The target is a G domain-containing protein from Vibrionaceae.

Target sequence: MENMSENNLICVLYGSSNTGKTTSLRLLAKKLEQIAIAIASITIPNEDDFAVTFILKNKKIGIITGGDDRGAIESGLTQINNNRRCDIIFCASRTKGQTTDFLNETFKKEELRWITNMYVYGNNDEQAFLCNQSVSDFLYNSLLLELAV

Starting antibody Fv, with heavy (HC) and light (LC) chains each numbered sequentially: VH: EVQLLESGGGLVQPGGSLRLSCAASGFTVSNHNMSWVRQAPGKGLEWVSSISQLFGSTYYADSVKGRFTISRDNSKNTLYLQMNSLRAEDTAVYYCAREEVDEENNYTLIDVWGQGTTVTVSS VL: QAVLTQPASLSASPGASASLTCTLRSGFNVGEENIYWYQQKPGSPPQYLLRYRSDSNKQQGSGVPSRFSGSKDASANAGILLISGLQSEDEADYYCMIFQPTYIVFGGGTKLTVL

Modelled complex:
């Protein structure tokens, strides 16, 4: 059981369903796999999502991809905080409703960092890819900056 | 009982190819990071290649990059090492290895090894 | 330069202790690493002995006698495997190992002879 930390950081990528939030978080996990040791990986209900933890610079970093379903967020949080609470968590939510309500009820306001998802309306695979990569790069570089301080 | 069983070793000429297989039983290969580790005659252990659990990402020692390919077939619960452009220095016993994660203490370890299969590269 | 350096051989008497060192190259900090130890007997694959990060974060392999223990010498940037009460069956090759995110590193191994 890890010590109760007074501070942790919950980075919430929020946006409408089907705007690439899961893809951007997958890309973040792939970037972290290159510089950190992955400790746990689980399949969240509905099988296309996952939760994973990494250790980087003695910090436990969690990523939860299922952001449109409160149950997936809750299950992912339970698993990644098992044994030791994560220092930084990346997850997703809708813009309103059960997912945002759950996160606001579960965490203190000062622990939450809300990040608006970037999305270009249209059915163009190149633009979707650019958005997912850009969001992933922003999250990744934000993490690296946070760990430097 | 968790077991790893390597096969496919043999005698091959320089420049030749071999495919090693590692049949797993007692666990599902795709649930673990998996590795190949080799040991030349009278020498130490040398990591060769790994495949990650999460994304199937592949990693290679510099000495084998571009010549060897690690893969897995989840339907056969088997790990593979395709070895091309073989050289004399690739002569070794090749071990298949499983990684296990301890989430409580945030570490991973190689907990299961196969018996090894011998590759000899000689003219 | 090798990432992990071990002496090639070491001899000790039955009942004595052996201290096997695993020195990390400059650029690695032993304090930041989990140091893993493996035993290998002739004709057999390696077997996991133990992992040491700190006195509060370590793990003995299943069935591994308590006379095997890990430690670190921070001033030498080295992991240490201590084997006390040496028995003839402890004669083997011993490898240290560390994980990195995309690769695994073994030391060159130490052949322990029990005279």
């Amino acid at each position: 059981m890890e010590n109760m930390s007074e501070n942790n950081l919950i980075c919430v990528l929020y946006g409408s369903s089907n705007t690439g939030k899961t893809t951007s978080l997958r890309l973040l996990a792939k970037k972290l796999e290159q510089i950190a040791i992955a400790i746990a990986s689980i399949t969240i209900p509905n099988e296309d999502d996952f939760a994973v933890t990494f250790i980087l610079k003695n910090k436990k970093i969690g990523i939860i991809t299922g952001g449109d379903d409160r149950g997936a967020i809750e299950s992912g949080l339970t698993q990644i905080n098992n044994n030791r609470r994560c220092d930084i968590i990346f997850c997703a939510s809708r813009t309103k409703g059960q997912t945002t309500d759950f996160l606001n009820e579960t965490f203190k306001k000062e622990e939450l960092r809300w990040i608006t998802n970037m999305y270009v309306y249209g059915n163009n695979d190149e633009q979707a890819f650019l958005c997912n990569q850009s969001v992933s790069d922003f999250l990744y570089n934000s993490l690296l900056l946070e760990l430097a301080v | 009982e968790v077991q790893l069983l390597e096969s496919g070793g043999g005698l091959v000429q320089p420049g030749g190819s071999l495919r090693l297989s590692c049949a797993a039983s007692g666990f599902t290969v795709s649930n673990h990071n998996m590795s190949w580790v080799r040991q030349a005659p009278g020498k130490g252990l040398e990591w060769v290649s790994s495949i990650s659990q999460l994304f199937g990402s592949t990693y290679y020692a510099d000495s084998v990059k571009g010549r060897f390919t690690i893969s897995r077939d989840n339907s056969k619960n088997t790990l593979y090492l395709q070895m091309n452009s073989l050289r004399a220095e690739d002569t070794a016993v090749y071990y298949c290895a499983r990684e296990e994660v301890d989430e409580e203490n945030n570490y991973t370890l190689i907990d299961v090894w196969g018996q090894g299969t011998t590759v000899t590269v000689s003219s | 330069q090798a990432v992990l350096t071990q002496p090639a051989s070491l001899s000790a008497s039955p009942g004595a202790s052996a201290s096997l060192t695993c020195t990390l190259r400059s650029g690695f900090n032993v304090g930041e690493e989990n140091i893993y130890w493996y035993q290998q007997k002739p004709g057999s694959p390696p077997q996991y002995l133990l992992r040491y990060r700190s006195d509060s974060n370590k793990q003995q392999g299943s069935g591994v006698p308590s006379r095997f223990s890990g430690s670190k010498d921070a001033s030498a940037n080295a992991g240490i495997l201590l084997i006390s009460g040496l028995q003839s069956e402890d004669e083997a090759d011993y490898y240290c190992m560390i994980f990195q995110p995309t690769y695994i590193v073994f030391g060159g191994g130490t052949k322990l002879t029990v005279l």

All structures and binding changes described here were computed predictions, not measurements.

## Trial 1: HC Leu54 and Thr108

The starting design, the first baseline, received HC Leu54→Thr/Thr108→Phe. Leu54, in CDR-H2, lay against the target's strand residues Phe50 and Val52, while Thr108, in CDR-H3, only grazed target Ile37.

The modelled interface deteriorated sharply, and the antibody could not be placed reliably. A small polar threonine may have covered the hydrophobic patch poorly, or phenylalanine may have been too bulky at 108.

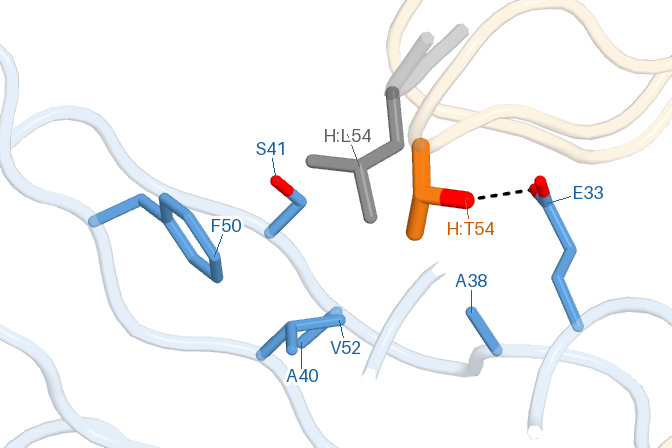
HC Leu54→Thr near target Phe50 and Val52, with the old side chain gray, the new one orange and target residues blue. Throughout, dashed lines are the polar contacts of just the one model drawn; a bond that most other predictions lack is treated as absent in the text.

## Trial 2: HC Phe55 and Ser57

HC Phe55→Ser/Ser57→Asn changed two CDR-H2 residues facing a target helix. Phe55 rested on that helix's Ala29 and Lys30 and on nearby Phe50, and Ser57 hydrogen-bonded to target Glu33.

The pair was predicted to impair binding severely. No dependable arrangement emerged. Losing a ring that spanned helix and strand was a plausible cause, although the longer asparagine could have contributed.

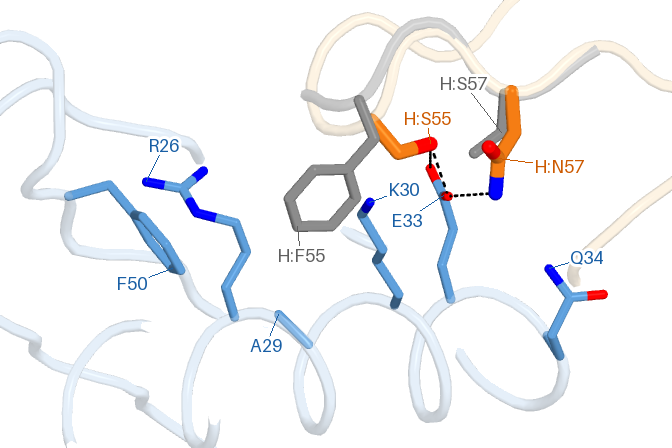
HC Phe55→Ser/Ser57→Asn beside target Ala29, Lys30, Glu33 and Phe50.

## Trial 3: HC Leu54 and LC Thr102

Next came HC Leu54→Ile/LC Thr102→Ala. The leucine touched target Phe50 and Val52, and the threonine, in CDR-L3, leaned on target Gln34.

These replacements were predicted to weaken binding. Ile54 met target Ser41 and Val52 but left Phe50, and Ala102 hardly reached Gln34, although HC Phe55 gained contact with target Glu33. Isoleucine's different branching, alanine's shortness or both probably loosened the fit.

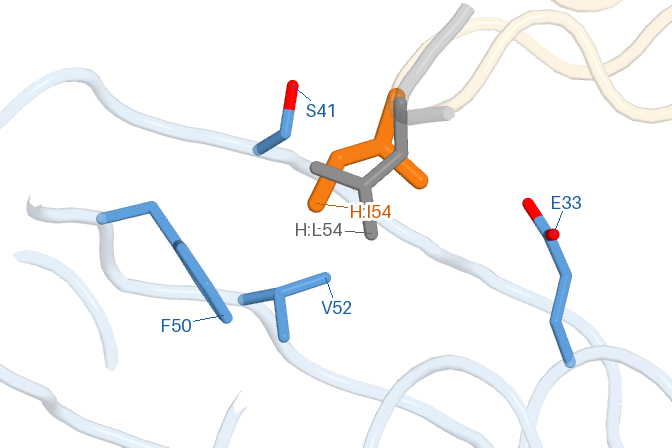
HC Leu54→Ile with target Ser41, Phe50 and Val52.

## Trial 4: HC Glu103 and LC Thr102

In HC Glu103→Pro/LC Thr102→His, the original CDR-H3 glutamate skimmed the target's loop residues Asn82 and Asn83, and the threonine sat against target Gln34.

The modelled interface deteriorated greatly. Yet His102 kept the Gln34 contact and added a hydrogen bond to its backbone, while Pro103 brushed target Ile39 and Asn83. These contacts did not explain the loss, though proline may have restricted the shape of CDR-H3.

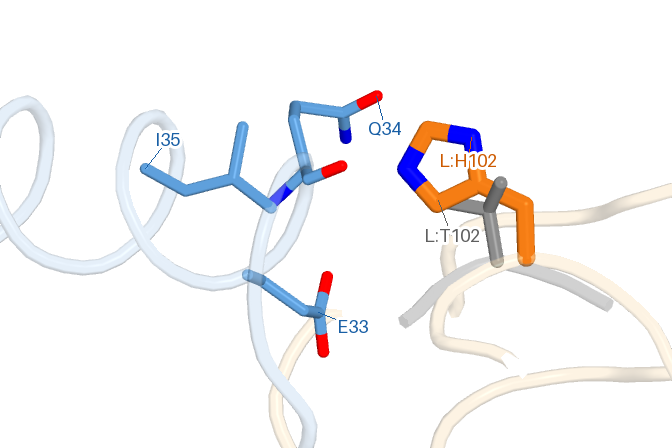
LC Thr102→His next to target Glu33, Gln34 and Ile35.

## Trial 5: HC Tyr59 and LC Pro101

This trial made HC Tyr59→Ser/LC Pro101→Tyr. Tyr59, in CDR-H2, hydrogen-bonded to target Glu33 and Gln34. Pro101, in CDR-L3, nestled against target Ile35 and Ala36.

Predicted binding weakened drastically, leaving the complex too uncertain to read. Serine was probably too short to replace the tyrosine's bonds, and a large ring may not have fitted the proline's place.

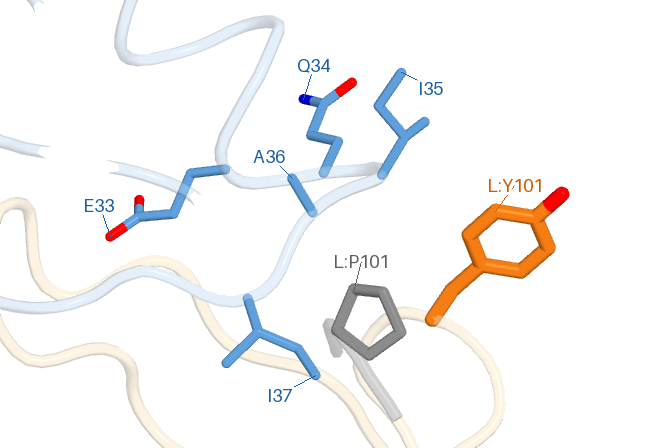
LC Pro101→Tyr near target Ile35, Ala36 and Ile37.

## Trial 6: HC Phe55 and Tyr59

HC Phe55→Glu/Tyr59→Asn exchanged two aromatic residues for polar ones. Phe55 contacted target Ala29, Lys30 and Phe50, and Tyr59 bonded to target Glu33 and Gln34.

The change was predicted to impair binding heavily, and it gave no trustworthy binding geometry. Glutamate would have brought a negative charge onto largely nonpolar surface near Glu33, while asparagine probably lacked tyrosine's reach.

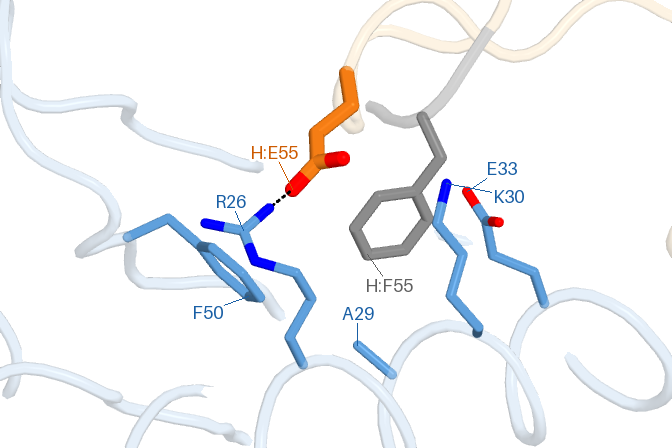
HC Phe55→Glu among target Ala29, Lys30, Glu33 and Phe50.

## Trial 7: HC Ser52 and Asp102

The replacements were HC Ser52→Gly/Asp102→Lys. Ser52, in CDR-H2, hydrogen-bonded to target Glu33, whereas Asp102, in CDR-H3, had no consistent partner on the target.

The modelled interface deteriorated. Gly52 made only faint contact with target Glu33 and Ile37, and Lys102 found no steady partner. HC Tyr59 lost its bond to target Gln34, while HC Phe55 picked up Glu33. Glycine may have left a gap or loosened the loop, but the charge reversal could also have mattered.

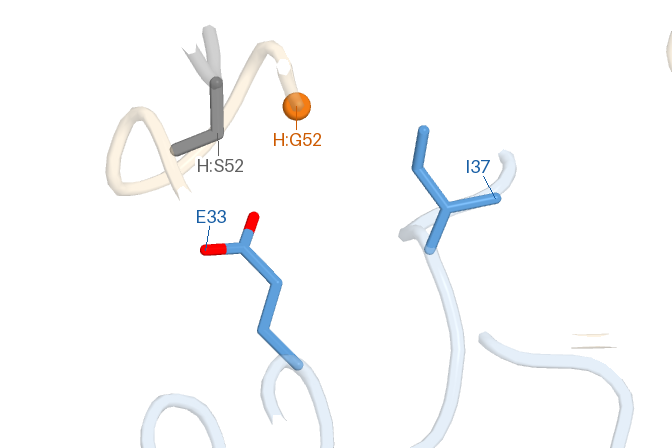
HC Ser52→Gly beside target Glu33 and Ile37.

## Trial 8: HC Ser57

HC Ser57→Arg, made alone, replaced a hydrogen-bond partner of target Glu33 with a long, positively charged side chain.

It was predicted to weaken binding greatly. Arg57 lay along target Glu33 and Gln34 without forming a hydrogen bond or salt bridge. HC Tyr59 again lost its Gln34 bond as HC Phe55 met Glu33. The position seemed to need a small, well-placed hydroxyl more than a complementary charge.

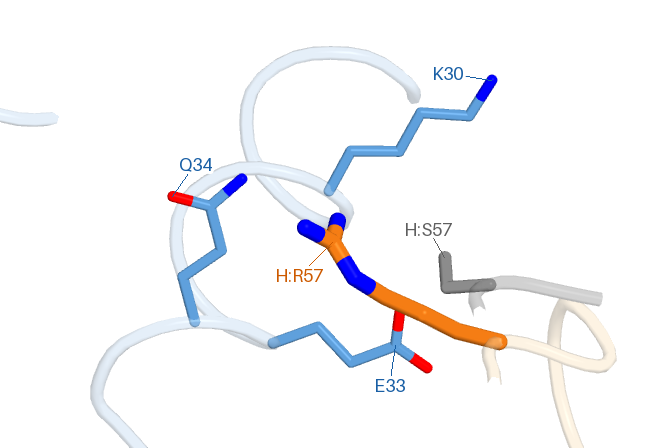
HC Ser57→Arg with target Lys30, Glu33 and Gln34.

## Trial 9: HC Glu104

HC Glu104→His altered a CDR-H3 residue that rested against Asn83 in a target loop.

The replacement was predicted to improve binding and was carried into the baseline. His104 made no persistent target contact, so the contacts did not account for the gain. Removing a negative charge from this acidic CDR may have helped indirectly.

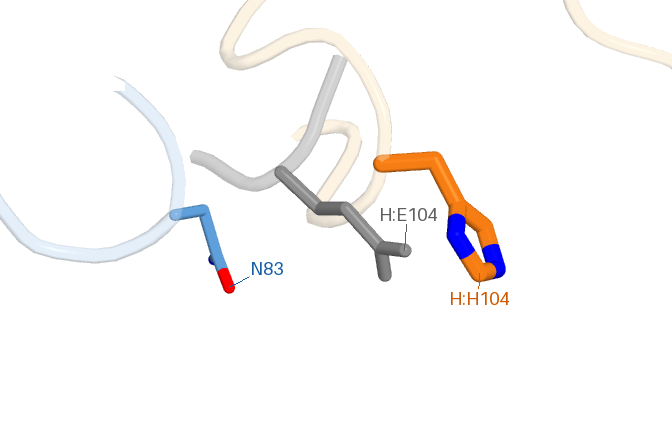
HC Glu104→His near target Asn83.

## Trial 10: HC Phe55 and Ser57

HC Phe55→Leu/Ser57→Gly was made on the new baseline. There, Phe55 touched target Arg26, Ala29, Lys30, Glu33 and Phe50, and Ser57 still bonded to Glu33.

The modelled interface deteriorated severely, with no reliable placement of the antibody. Leucine kept the hydrophobic character but lacked the broad ring, and glycine had no hydroxyl. Either loss could have been responsible.

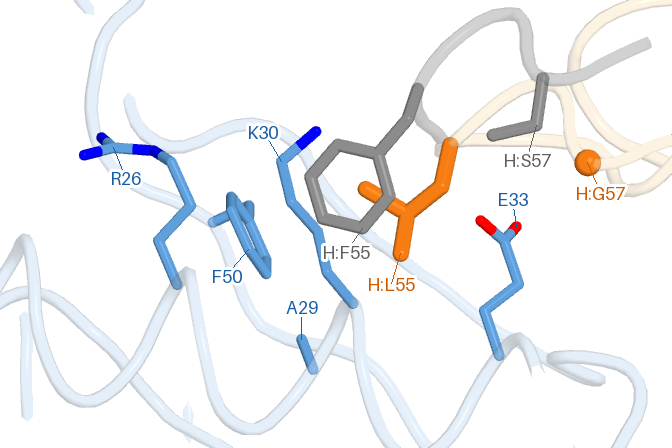
HC Phe55→Leu/Ser57→Gly with target Arg26, Ala29, Lys30, Glu33 and Phe50.

## Trial 11: HC Asn106 and Thr108

HC Asn106→Glu/Thr108→Ile changed CDR-H3 where it faced a target strand. Asn106 lay on that strand's Ile39, and Thr108 lightly touched its Ile37 and Ala38.

The modelled interface improved, and both replacements joined the baseline. Glu106 formed a salt bridge with target Arg84 and a hydrogen bond with Asn83, while Ile108 settled on Ile39. The antibody shifted, bringing HC His104 against Asn83. It also gave up the contacts of HC Tyr107, LC Arg53 and LC Pro101 with target Ile55, Asn58 and Gln34, respectively. Charge pairing and hydrophobic packing were both plausible benefits, but their shares could not be separated.

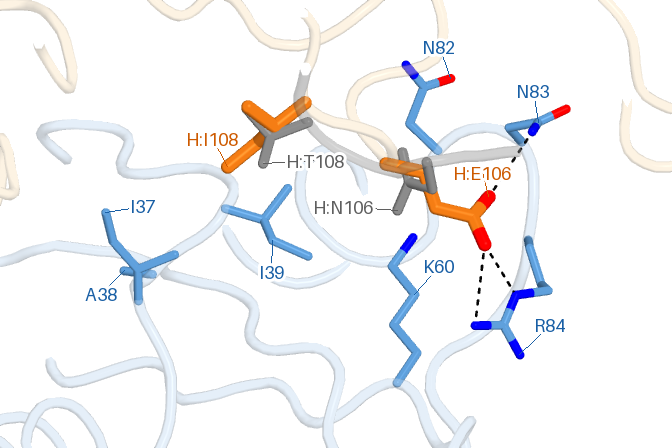
HC Asn106→Glu/Thr108→Ile beside target Ile37, Ile39, Asn83 and Arg84.

## Trial 12: HC Ser52 and Tyr107

Before HC Ser52→Leu/Tyr107→Trp, the serine bonded to target Glu33 and touched Ile37, and the CDR-H3 tyrosine just reached target Ile39.

Predicted binding was essentially unchanged, so the baseline stayed. Leu52 pressed against Glu33 without a hydrogen bond, and Trp107 grazed target Ile39 and Asn58. HC Gln53 gained contact with target Ser41, as did LC Arg53 with Asn58, but HC Glu106 lost its bond to target Asn83. The Ser52 bond therefore seemed dispensable, at least when other contacts could compensate.

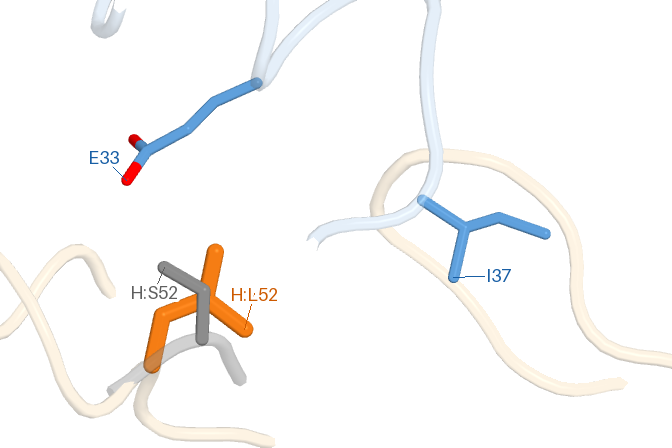
HC Ser52→Leu next to target Glu33 and Ile37.

## Trial 13: LC Arg53 and Phe99

LC Arg53→Glu/Phe99→His combined changes in two loops. Arg53, in CDR-L2, had no stable target contact in this baseline, and Phe99, in CDR-L3, lay against target Ile37.

Together they were predicted to strengthen binding, and both were kept. Glu53 had no steady partner either, and His99 only brushed Ile37. HC Glu106 gained contact with target Ile55 but lost its bond to Asn83. The contacts offered no clear explanation, and neither replacement could be credited alone.

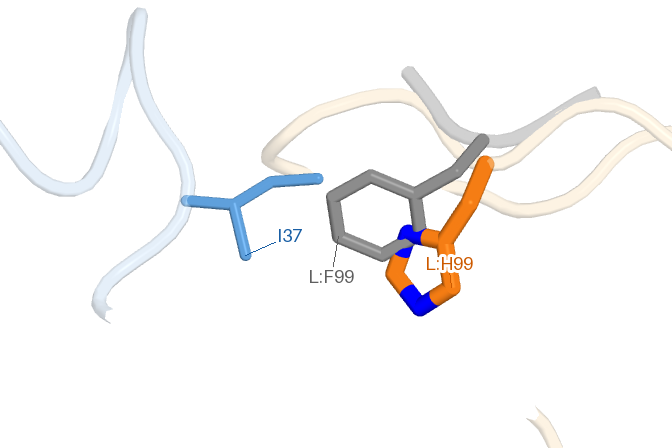
LC Phe99→His near target Ile37, with the old binder superimposed on the new pose.

## Trial 14: LC Pro101

LC Pro101→Tyr was now made by itself. The proline still sat against target Ile35 and Ala36.

This replacement was predicted to impair binding greatly. Tyr101 made only glancing contact with target Ile35 and Ile37, and LC Thr102 moved from target Gln34 to Ala36. HC Tyr59 traded its Gln34 bond for one to the backbone of target Glu33, HC Phe55 met Glu33, and HC Glu106 left target Ile55. Proline's compact, rigid ring probably both fitted this surface and positioned its neighbors.

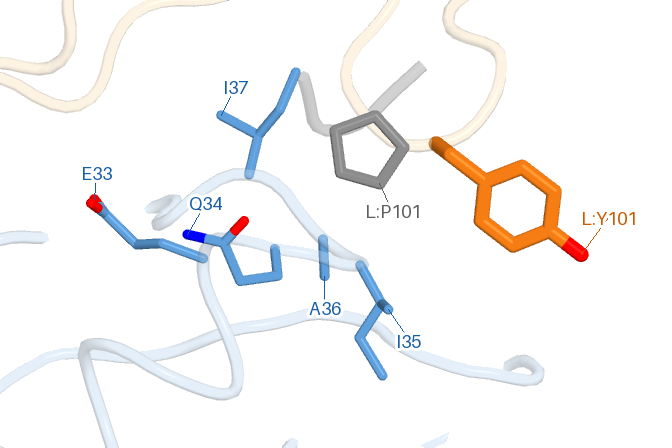
LC Pro101→Tyr with target Gln34, Ile35, Ala36 and Ile37.

## The best design and what the target favors

The baseline from trial 13 ranked highest, with a confidently modelled interface and predicted binding far stronger than at the start. It carried HC Glu104→His/Asn106→Glu/Thr108→Ile and LC Arg53→Glu/Phe99→His.

Its sequence: VH: EVQLLESGGGLVQPGGSLRLSCAASGFTVSNHNMSWVRQAPGKGLEWVSSISQLFGSTYYADSVKGRFTISRDNSKNTLYLQMNSLRAEDTAVYYCAREEVDEHNEYILIDVWGQGTTVTVSS VL: QAVLTQPASLSASPGASASLTCTLRSGFNVGEENIYWYQQKPGSPPQYLLRYESDSNKQQGSGVPSRFSGSKDASANAGILLISGLQSEDEADYYCMIHQPTYIVFGGGTKLTVL

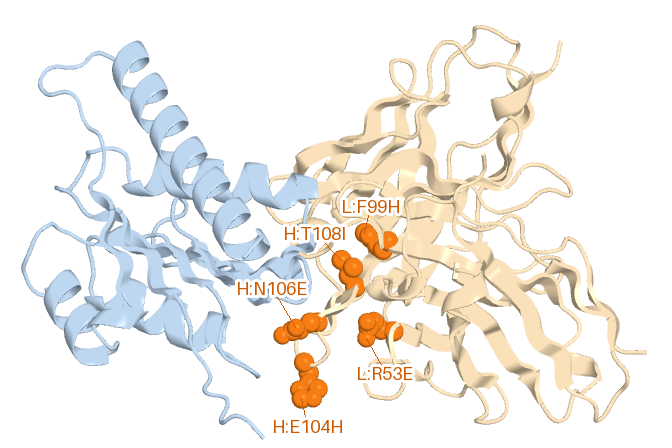
The whole final complex, with the target pale blue, the binder pale orange and side chains that differ from the start as orange spheres.

Along the target helix, the predictions favored an aromatic HC Phe55 over Arg26, Ala29 and Lys30, a small HC Ser57 bonded to Glu33, and a long HC Tyr59 reaching Gln34. They also favored compact LC Pro101 against target Ile35 and Ala36, with LC Thr102 beside it. On the strands, they favored aliphatic side chains: HC Leu54, Val101 and Ile108 against target Val52, Ile39 and Ile37, respectively. Near the target loop, they favored histidine over glutamate at HC 104 and an acidic HC 106 paired with target Arg84.

The clearest replacements to avoid were bulky ones at HC 57 and LC 101, where arginine and tyrosine were each tested alone. The predictions also disfavored variants that gave up HC Leu54, Phe55 or Tyr59, though that evidence came only from paired replacements.